User: How does this starting design, a 64-residue minibinder, sit on its target, an Activator of Hsp90 ATPase homologue 1/2-like C-terminal domain-containing protein from the Terrabacteria group?

Target: MTSSPTIAIDQFFPYPPAHVWRALTDPGLLARWLMPNDFQLKVGHRFTFKGTPMPQVNFSGIVQCEVLNFEIERTLSYSWMDHSGENDLRSTVTWRLEPEGQGTHLFLEHSGFDPAHPLHQLSYRIMSGGWGRLVRQLAETLAADDNVPTSTDNK

Starting design: MRKKARISFAFLYFFMAFLENNGLKIDFKNFKIDPEIFRKVEKSGLSKREKEDAREALEILRSQ

This is the structural model for those sequences.
């Protein structure tokens, strides 16, 4: 019995779980490091990730998502349905946060790639690296702290 | 009109991130599928498998 490939990334962030959680669940912060979106933290909420058109590639398409479950500051899971083109990805993204000292260890899993589908194999390998870069971009977003309501973080 | 894109839009975004993760300097706003990006991939420090994957992705994106 062959299991589907799953993208798995983990990274430590020197911020409390609540801070990291905001970057995963605030649509403005999500847009800064991942993609523009209309996320709401509500089981069953359907939302999209939608990119900016690019001059060199003639395409349209969105990632259609639905919030599956969450536990505040601990876990968040949503579907990741990309039906544009032959790739036809029907998958799940799961975030998990674990407190570690004064910081947070973040885990990402992206599952549902079909090992028998040649384009899914390519997508799995490309998106693994892409997620790696984007999680580092999440770190940069957290460090900038731009969405803290009072920019006077010492107060 | 009936020509179906072979790879999704989100894949392109992740592909550019993949290239940057592997040391290529990518201008996400002005990314182009042209002979230069193919040469950059070939001259990069990417592994053999990563170059094969990048070439395949570039060919698919170019043909769309």
């Amino acid at each position: 019995m062959t299991s589907s490939p799953t993208i798995a990334i983990d990274q430590f962030f020197p911020y409390p779980p609540a801070h990291v959680w905001r970057a995963l669940t605030d649509p403005g912060l999500l847009a800064r490091w991942l993609m523009p979106n209309d996320f709401q933290l509500k089981v069953g909420h359907r939302f999209t990730f939608k990119g900016t058109p690019m001059p060199q590639v003639n395409f349209s398409g969105i990632v259609q998502c639905e919030v599956l479950n969450f536990e505040i500051e601990r876990t968040l899971s949503y579907s990741w349905m990309d039906h544009s083109g032959e790739n036809d990805l029907r998958s799940t993204v799961t975030w998990r946060l674990e407190p570690e000292g004064q910081g947070t260890h973040l885990f990402l899993e992206h599952s549902g790639f079909d090992p028998a589908h040649p384009l899914h194999q390519l997508s799995y390998r490309i998106m693994s690296g892409g997620w790696g870069r984007l999680v580092r971009q999440l770190a940069e977003t957290l460090a900038a702290d731009d969405n803290v309501p009072t920019s006077t973080d010492n107060k | 009109m009936r020509k179906k894109a072979r790879i999704s839009f989100a894949f392109l975004y992740f592909f550019m991130a993949f290239l940057e993760n592997n040391g290529l300097k990518i201008d996400f706003k002005n990314f182009k599928i042209d002979p230069e990006i193919f040469r950059k991939v070939e001259k990069s420090g990417l592994s053999k498998r990563e170059k094969e994957d990048a070439r395949e992705a570039l060919e698919i994106l170019r043909s769309q």

Model: The binder's first helix lays Phe11, Tyr13, Phe14 and Phe18 against a largely nonpolar target surface that includes Leu34, Trp80, Ile126 and Trp131. The preceding loop runs past target Asp82 and Glu86, while the third helix meets target Leu122 and Arg125. All structures here are predicted, and every effect on binding is a model's judgment of the interface, not a measurement.

User: What do the binder swaps Arg6Tyr, Leu12Arg and Phe14Tyr do?

Model: By the model, the design is much less likely to bind. No reliable pose emerges, so the new contacts are unknown. Adding charge beside target Val57 and Phe59, or a hydroxyl beside Trp80 and Trp131, may be costly. The start remains the incumbent, the best design so far.

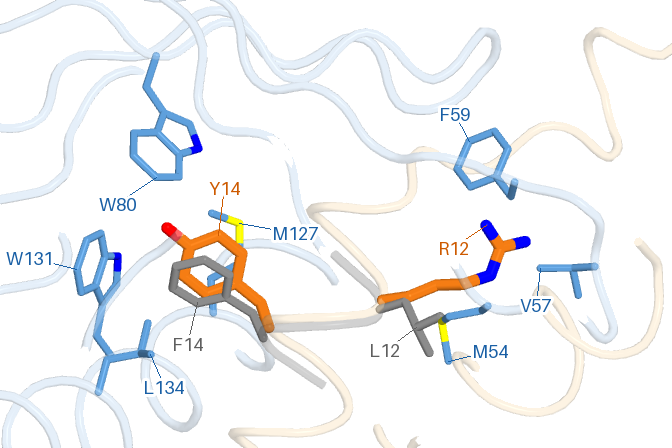
Phe14Tyr and Leu12Arg near target Phe59, Trp80 and Trp131, with old side chains gray, new ones orange and target residues blue. Only one of the repeated predictions is pictured each time, with dashes for its possible hydrogen bonds; some don't hold up in repeat predictions, and the text doesn't count them.

User: And Phe11Tyr, Asp53Ser and Ala57Val?

Model: Predicted binding becomes far less likely. Tyr11 gives up target Leu122 and Ile126 and hydrogen-bonds to Asn87. Ser53 reduces a salt bridge with target Arg125 to a hydrogen bond. The binder's new Val57 adds packing, apparently too little to compensate.

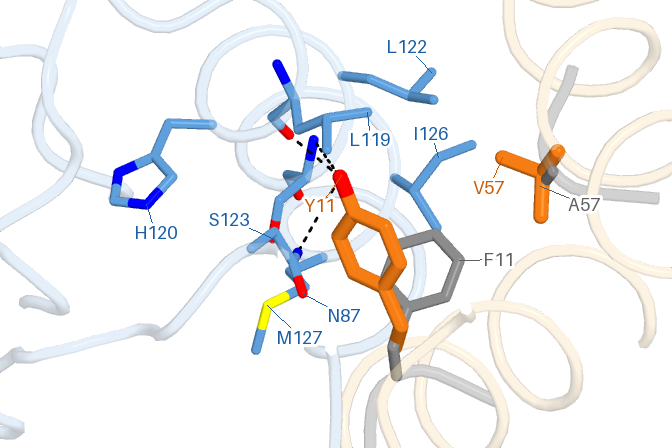
Phe11Tyr and Ala57Val with target Asn87, Leu122 and Ile126.

User: What about Lys32Tyr, Ile33Arg and Arg49Lys?

Model: The model rates this less likely to bind. Tyr32 loses the loop's packing on target Gln56, Arg33 finds no lasting partner, and Lys49 still puts positive charge beside target Arg125.

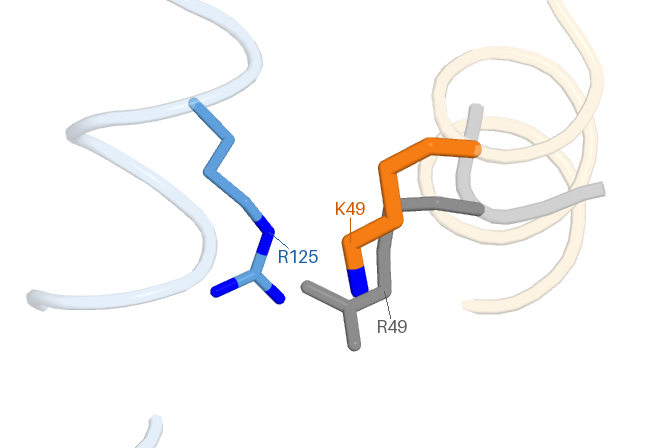
Arg49Lys beside target Arg125.

User: Phe9Gln with Asp53Glu?

Model: That pair is much less likely to bind, by the model. Gln9 trades packing on target Met35 and Thr52 for hydrogen bonds to Ser60, Gly61 and Asp82. Glu53 keeps its charge but loses the salt bridge to target Arg125. Either swap could be responsible.

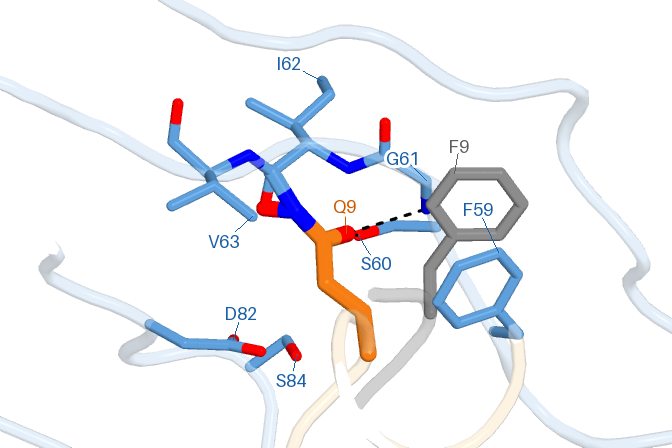
Phe9Gln with target Ser60, Gly61 and Asp82.

User: How do Ala5Arg and Ser8Pro fare?

Model: The computed chance of binding falls sharply. The pose shifts, Arg5 loses the backbone hydrogen bond to target Glu86, and Pro8 cannot keep serine's bond to target Asp82. The starting design stays.

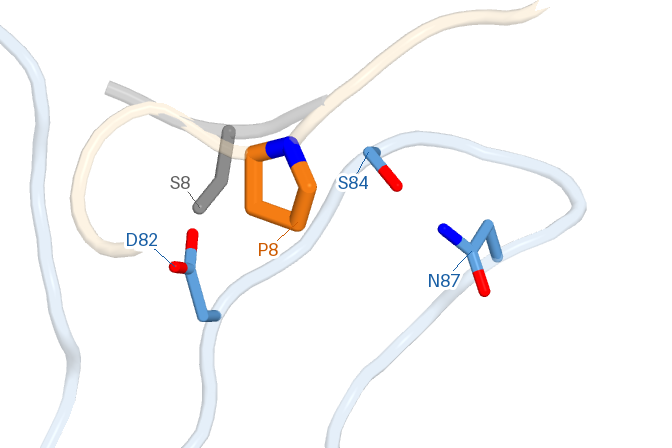
Ser8Pro with target Asp82, Ser84 and Asn87.

User: Ile7Phe and Tyr13Phe?

Model: This design is more likely to bind, by the model, and becomes the incumbent. Phe7 reaches target Leu122, extending the loop's nonpolar contact. Phe13 drops a hydrogen bond to target Leu34's backbone but still packs against Leu34, Met35 and Leu134, suggesting the ring matters more than the hydroxyl.

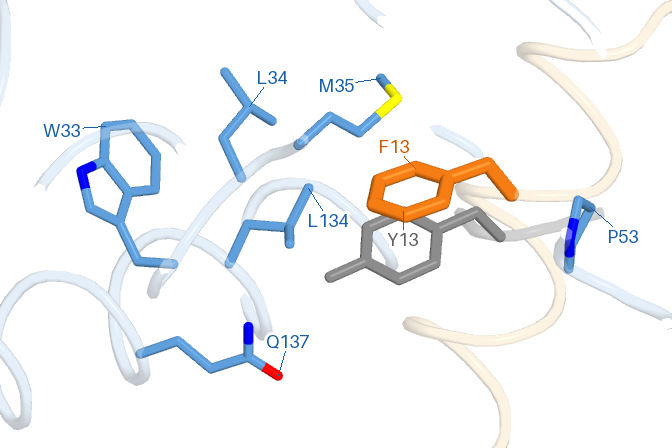
Tyr13Phe with target Leu34, Met35 and Leu134.

User: From there, what do Ala10Leu and Leu61Met do?

Model: They make binding less likely in the prediction. Leu10 reaches target Val63 but loses its backbone bond to Asp82, and the nearby loop loses bonds to target Glu86 and Asn87, perhaps through crowding. Met61 moves from target Met54 to Val57.

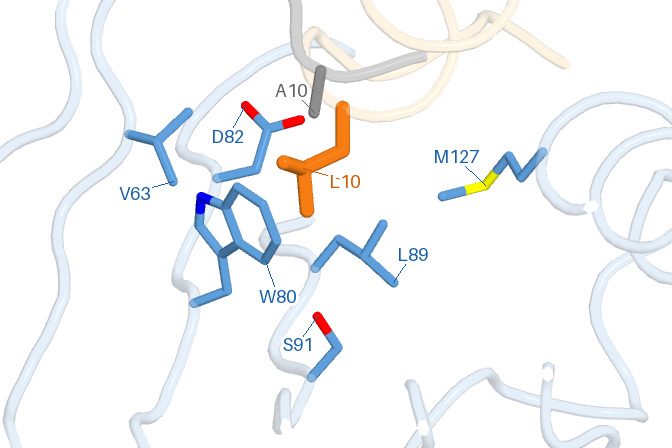
Ala10Leu with target Val63, Trp80 and Asp82.

User: Ser8Pro, Ala10Ser and Leu12Pro together?

Model: The model finds this more likely to bind, so all three carry forward. Pro8 exchanges hydrogen bonds for packing on target Phe113, Ser10 hydrogen-bonds to target Trp80, and Pro12 rests on target Val57 and Phe59. The prolines may stiffen the entry into the helix, although Pro8's earlier showing suggests context matters.

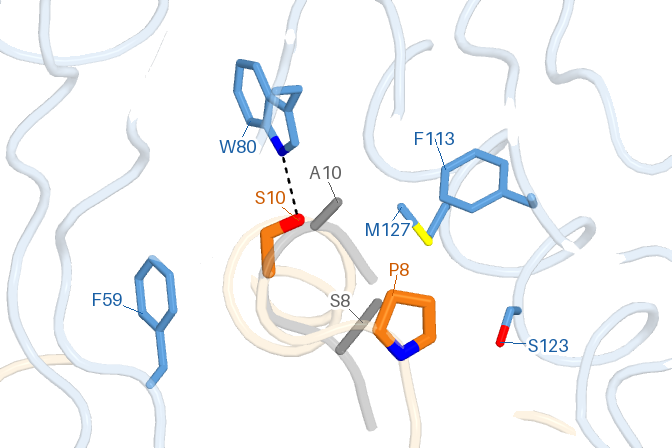
Ser8Pro and Ala10Ser near target Trp80 and Phe113, with the old binder laid onto the new pose.

User: What follows from Phe13His and Ile60Val?

Model: The result is far less likely to bind, by the model. His13 restores the hydrogen bond to target Leu34 but loses packing on Leu34, Phe59 and Leu134. Val60 still meets target Leu119, so the smaller, more polar ring is the likelier cause.

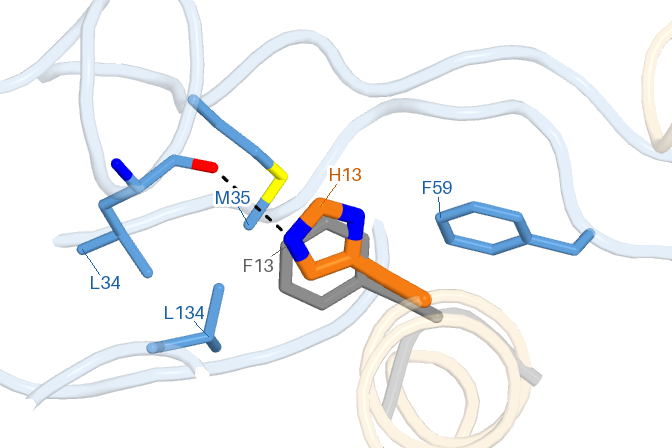
Phe13His with target Leu34, Met35, Phe59 and Leu134.

User: Phe14Tyr, Phe15Leu and Met16Tyr?

Model: Binding is predicted to be much less likely, with no dependable pose. The old side chains covered target Trp131, Ile126 and Met54, respectively. Both variants with Tyr14 lack a clear pose, hinting that its nonpolar surroundings reject a hydroxyl, though neither isolates it.

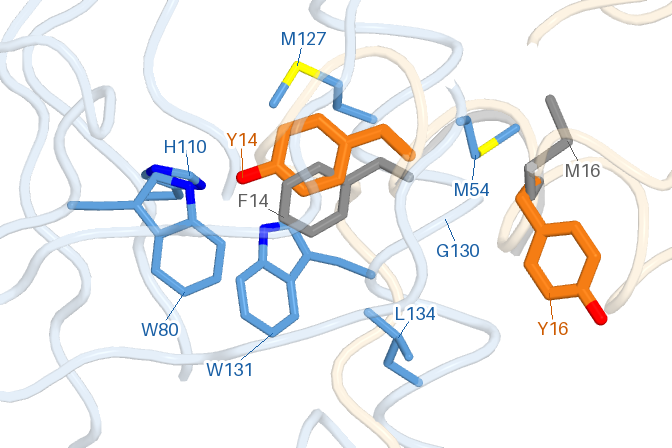
Phe14Tyr and Met16Tyr near target Met54, Trp80 and Trp131, with the variant laid onto the earlier design's pose.

User: How about Ala17Leu, Phe28Lys and Ile37Leu?

Model: By the model, it is about as likely to bind, so the incumbent stands. Leu17 keeps alanine's target partners, Gly130, Arg133 and Leu134. Lys28 still lies against target Thr52 and Met54, and binder position 37 remains unengaged.

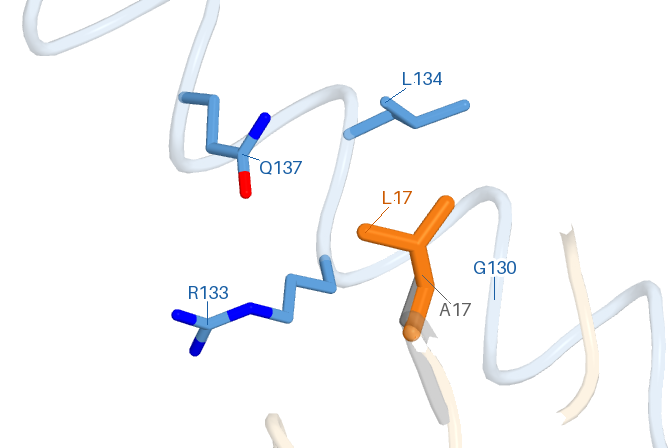
Ala17Leu with target Gly130, Arg133 and Leu134.

User: Ala5Gly, Phe11Met and Lys32Asn?

Model: The modelled likelihood of binding drops steeply. Gly5 largely lets go of target Pro118 and Leu119, and Asn32 loses a faint contact with target Gln56. Met11 retains target Ser123, Ile126 and Met127, though a flexible chain may fill that space less well than a ring.

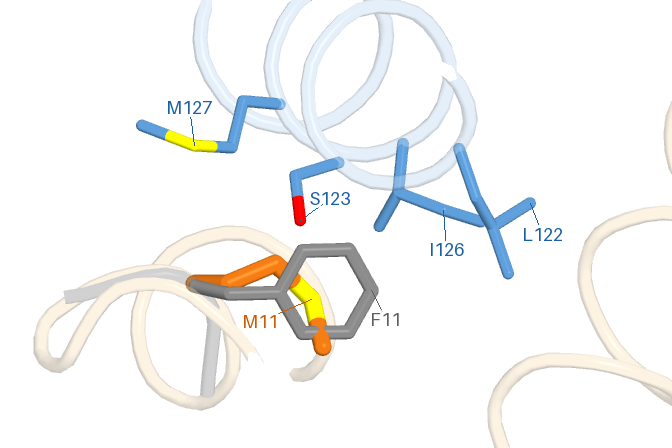
Phe11Met with target Ser123, Ile126 and Met127.

User: And Ala17Leu with Lys29Glu and Ile33Thr?

Model: The predicted chance of binding is essentially unchanged, and the swaps are not kept. Leu17 again has the same partners, Glu29 only grazes the target, and Thr33 loses target Gln56 and Val57 at no evident net cost.

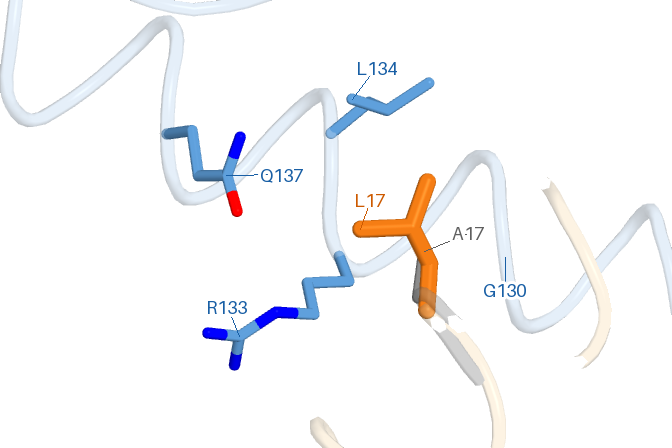
Ala17Leu beside target Gly130, Arg133 and Leu134.

User: What does Phe9Gln do alongside Glu56Leu?

Model: The model calls this less likely to bind. Gln9 leaves target Val63 and Trp80 and hydrogen-bonds to Ser60, Gly61 and Asp82. Leu56 keeps target Leu122 but removes a negative charge. Elsewhere, binder Arg6 loses target His117 and Phe13 loses target Phe59, which may contribute.

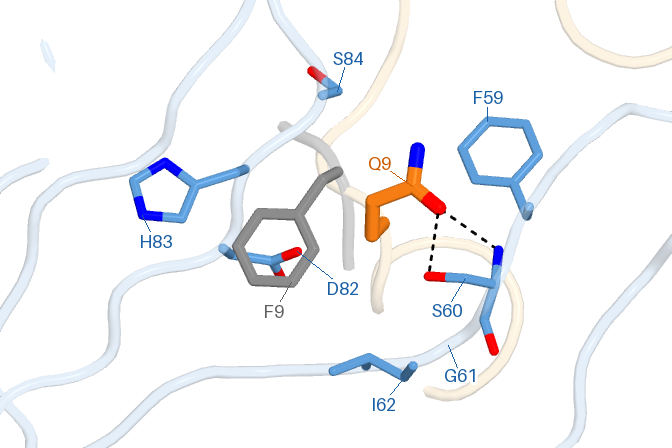
Phe9Gln with target Phe59, Ser60, Gly61 and Asp82.

User: Arg6Lys and Asp53Ser?

Model: These leave the design less likely to bind, by the model. Lys6 preserves the backbone bond to target His117, whereas Ser53 forfeits packing on target Leu122 and the salt bridge to Arg125. That points tentatively to position 53.

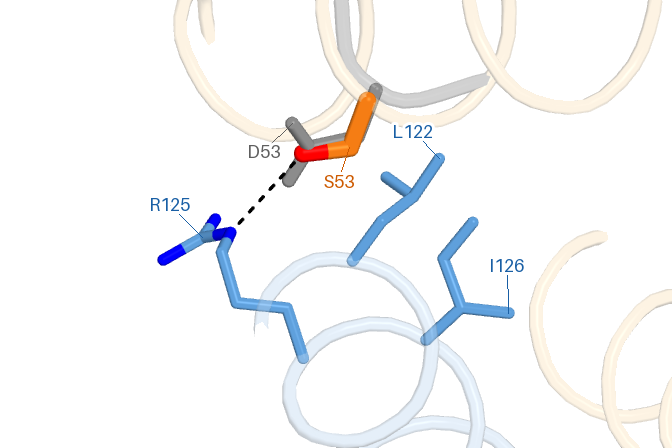
Asp53Ser with target Leu122, Arg125 and Ile126.

User: Phe9Gln with Phe28Lys?

Model: In the prediction this is more likely to bind, making it the incumbent. Gln9 hydrogen-bonds to target Ser60 and Asp82 and the backbones of Asn58 and His83, while binder Ser10 gains a bond to Asp82. Lys28 keeps target Thr52 and Met54. This polar network may help, but Gln9 also appears in two setbacks, so its value seems to depend on the accompanying swaps.

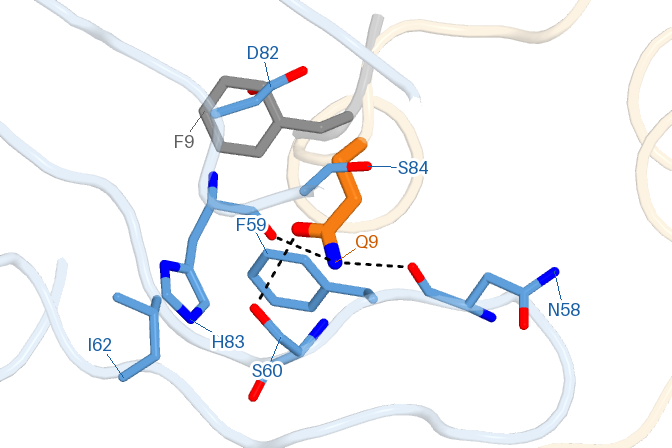
Phe9Gln with target Asn58, Ser60, Asp82 and His83.

User: Which design is best overall?

Model: That one, which the model rates far more likely to bind than the start, with a confidently predicted interface. It carries Ile7Phe, Ser8Pro, Phe9Gln, Ala10Ser, Leu12Pro, Tyr13Phe and Phe28Lys.

Final design: MRKKARFPQSFPFFFMAFLENNGLKIDKKNFKIDPEIFRKVEKSGLSKREKEDAREALEILRSQ

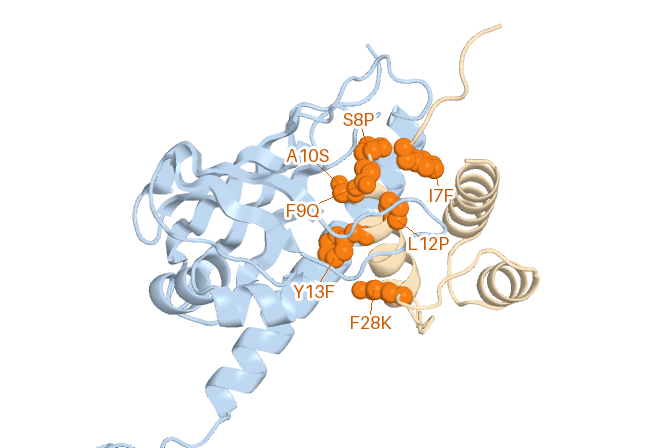
The final complex, target pale blue and binder pale orange, with side chains that differ from the start as orange spheres.

User: So what does this target want from a binder?

Model: The predictions favor a nonpolar helix face, with binder Phe11 on target Ile126 and Met127, Phe13 on Leu34 and Leu134, and Phe14 on Trp80 and Trp131. Ahead of it, they favor binder Phe7 against target Leu119 and Leu122, prolines at 8 and 12, and polar Gln9 and Ser10 around target Asp82. On the third helix, binder Asp53 pairs with target Arg125, and every step replacing it fares worse.

Binder positions 17 and 28 look tolerant. Choices to avoid include polar rings at 11, 13 or 14, methionine at 11, leucine at 10, arginine at 12 and replacements for Ala5. Every step combines swaps, so these preferences remain inferences.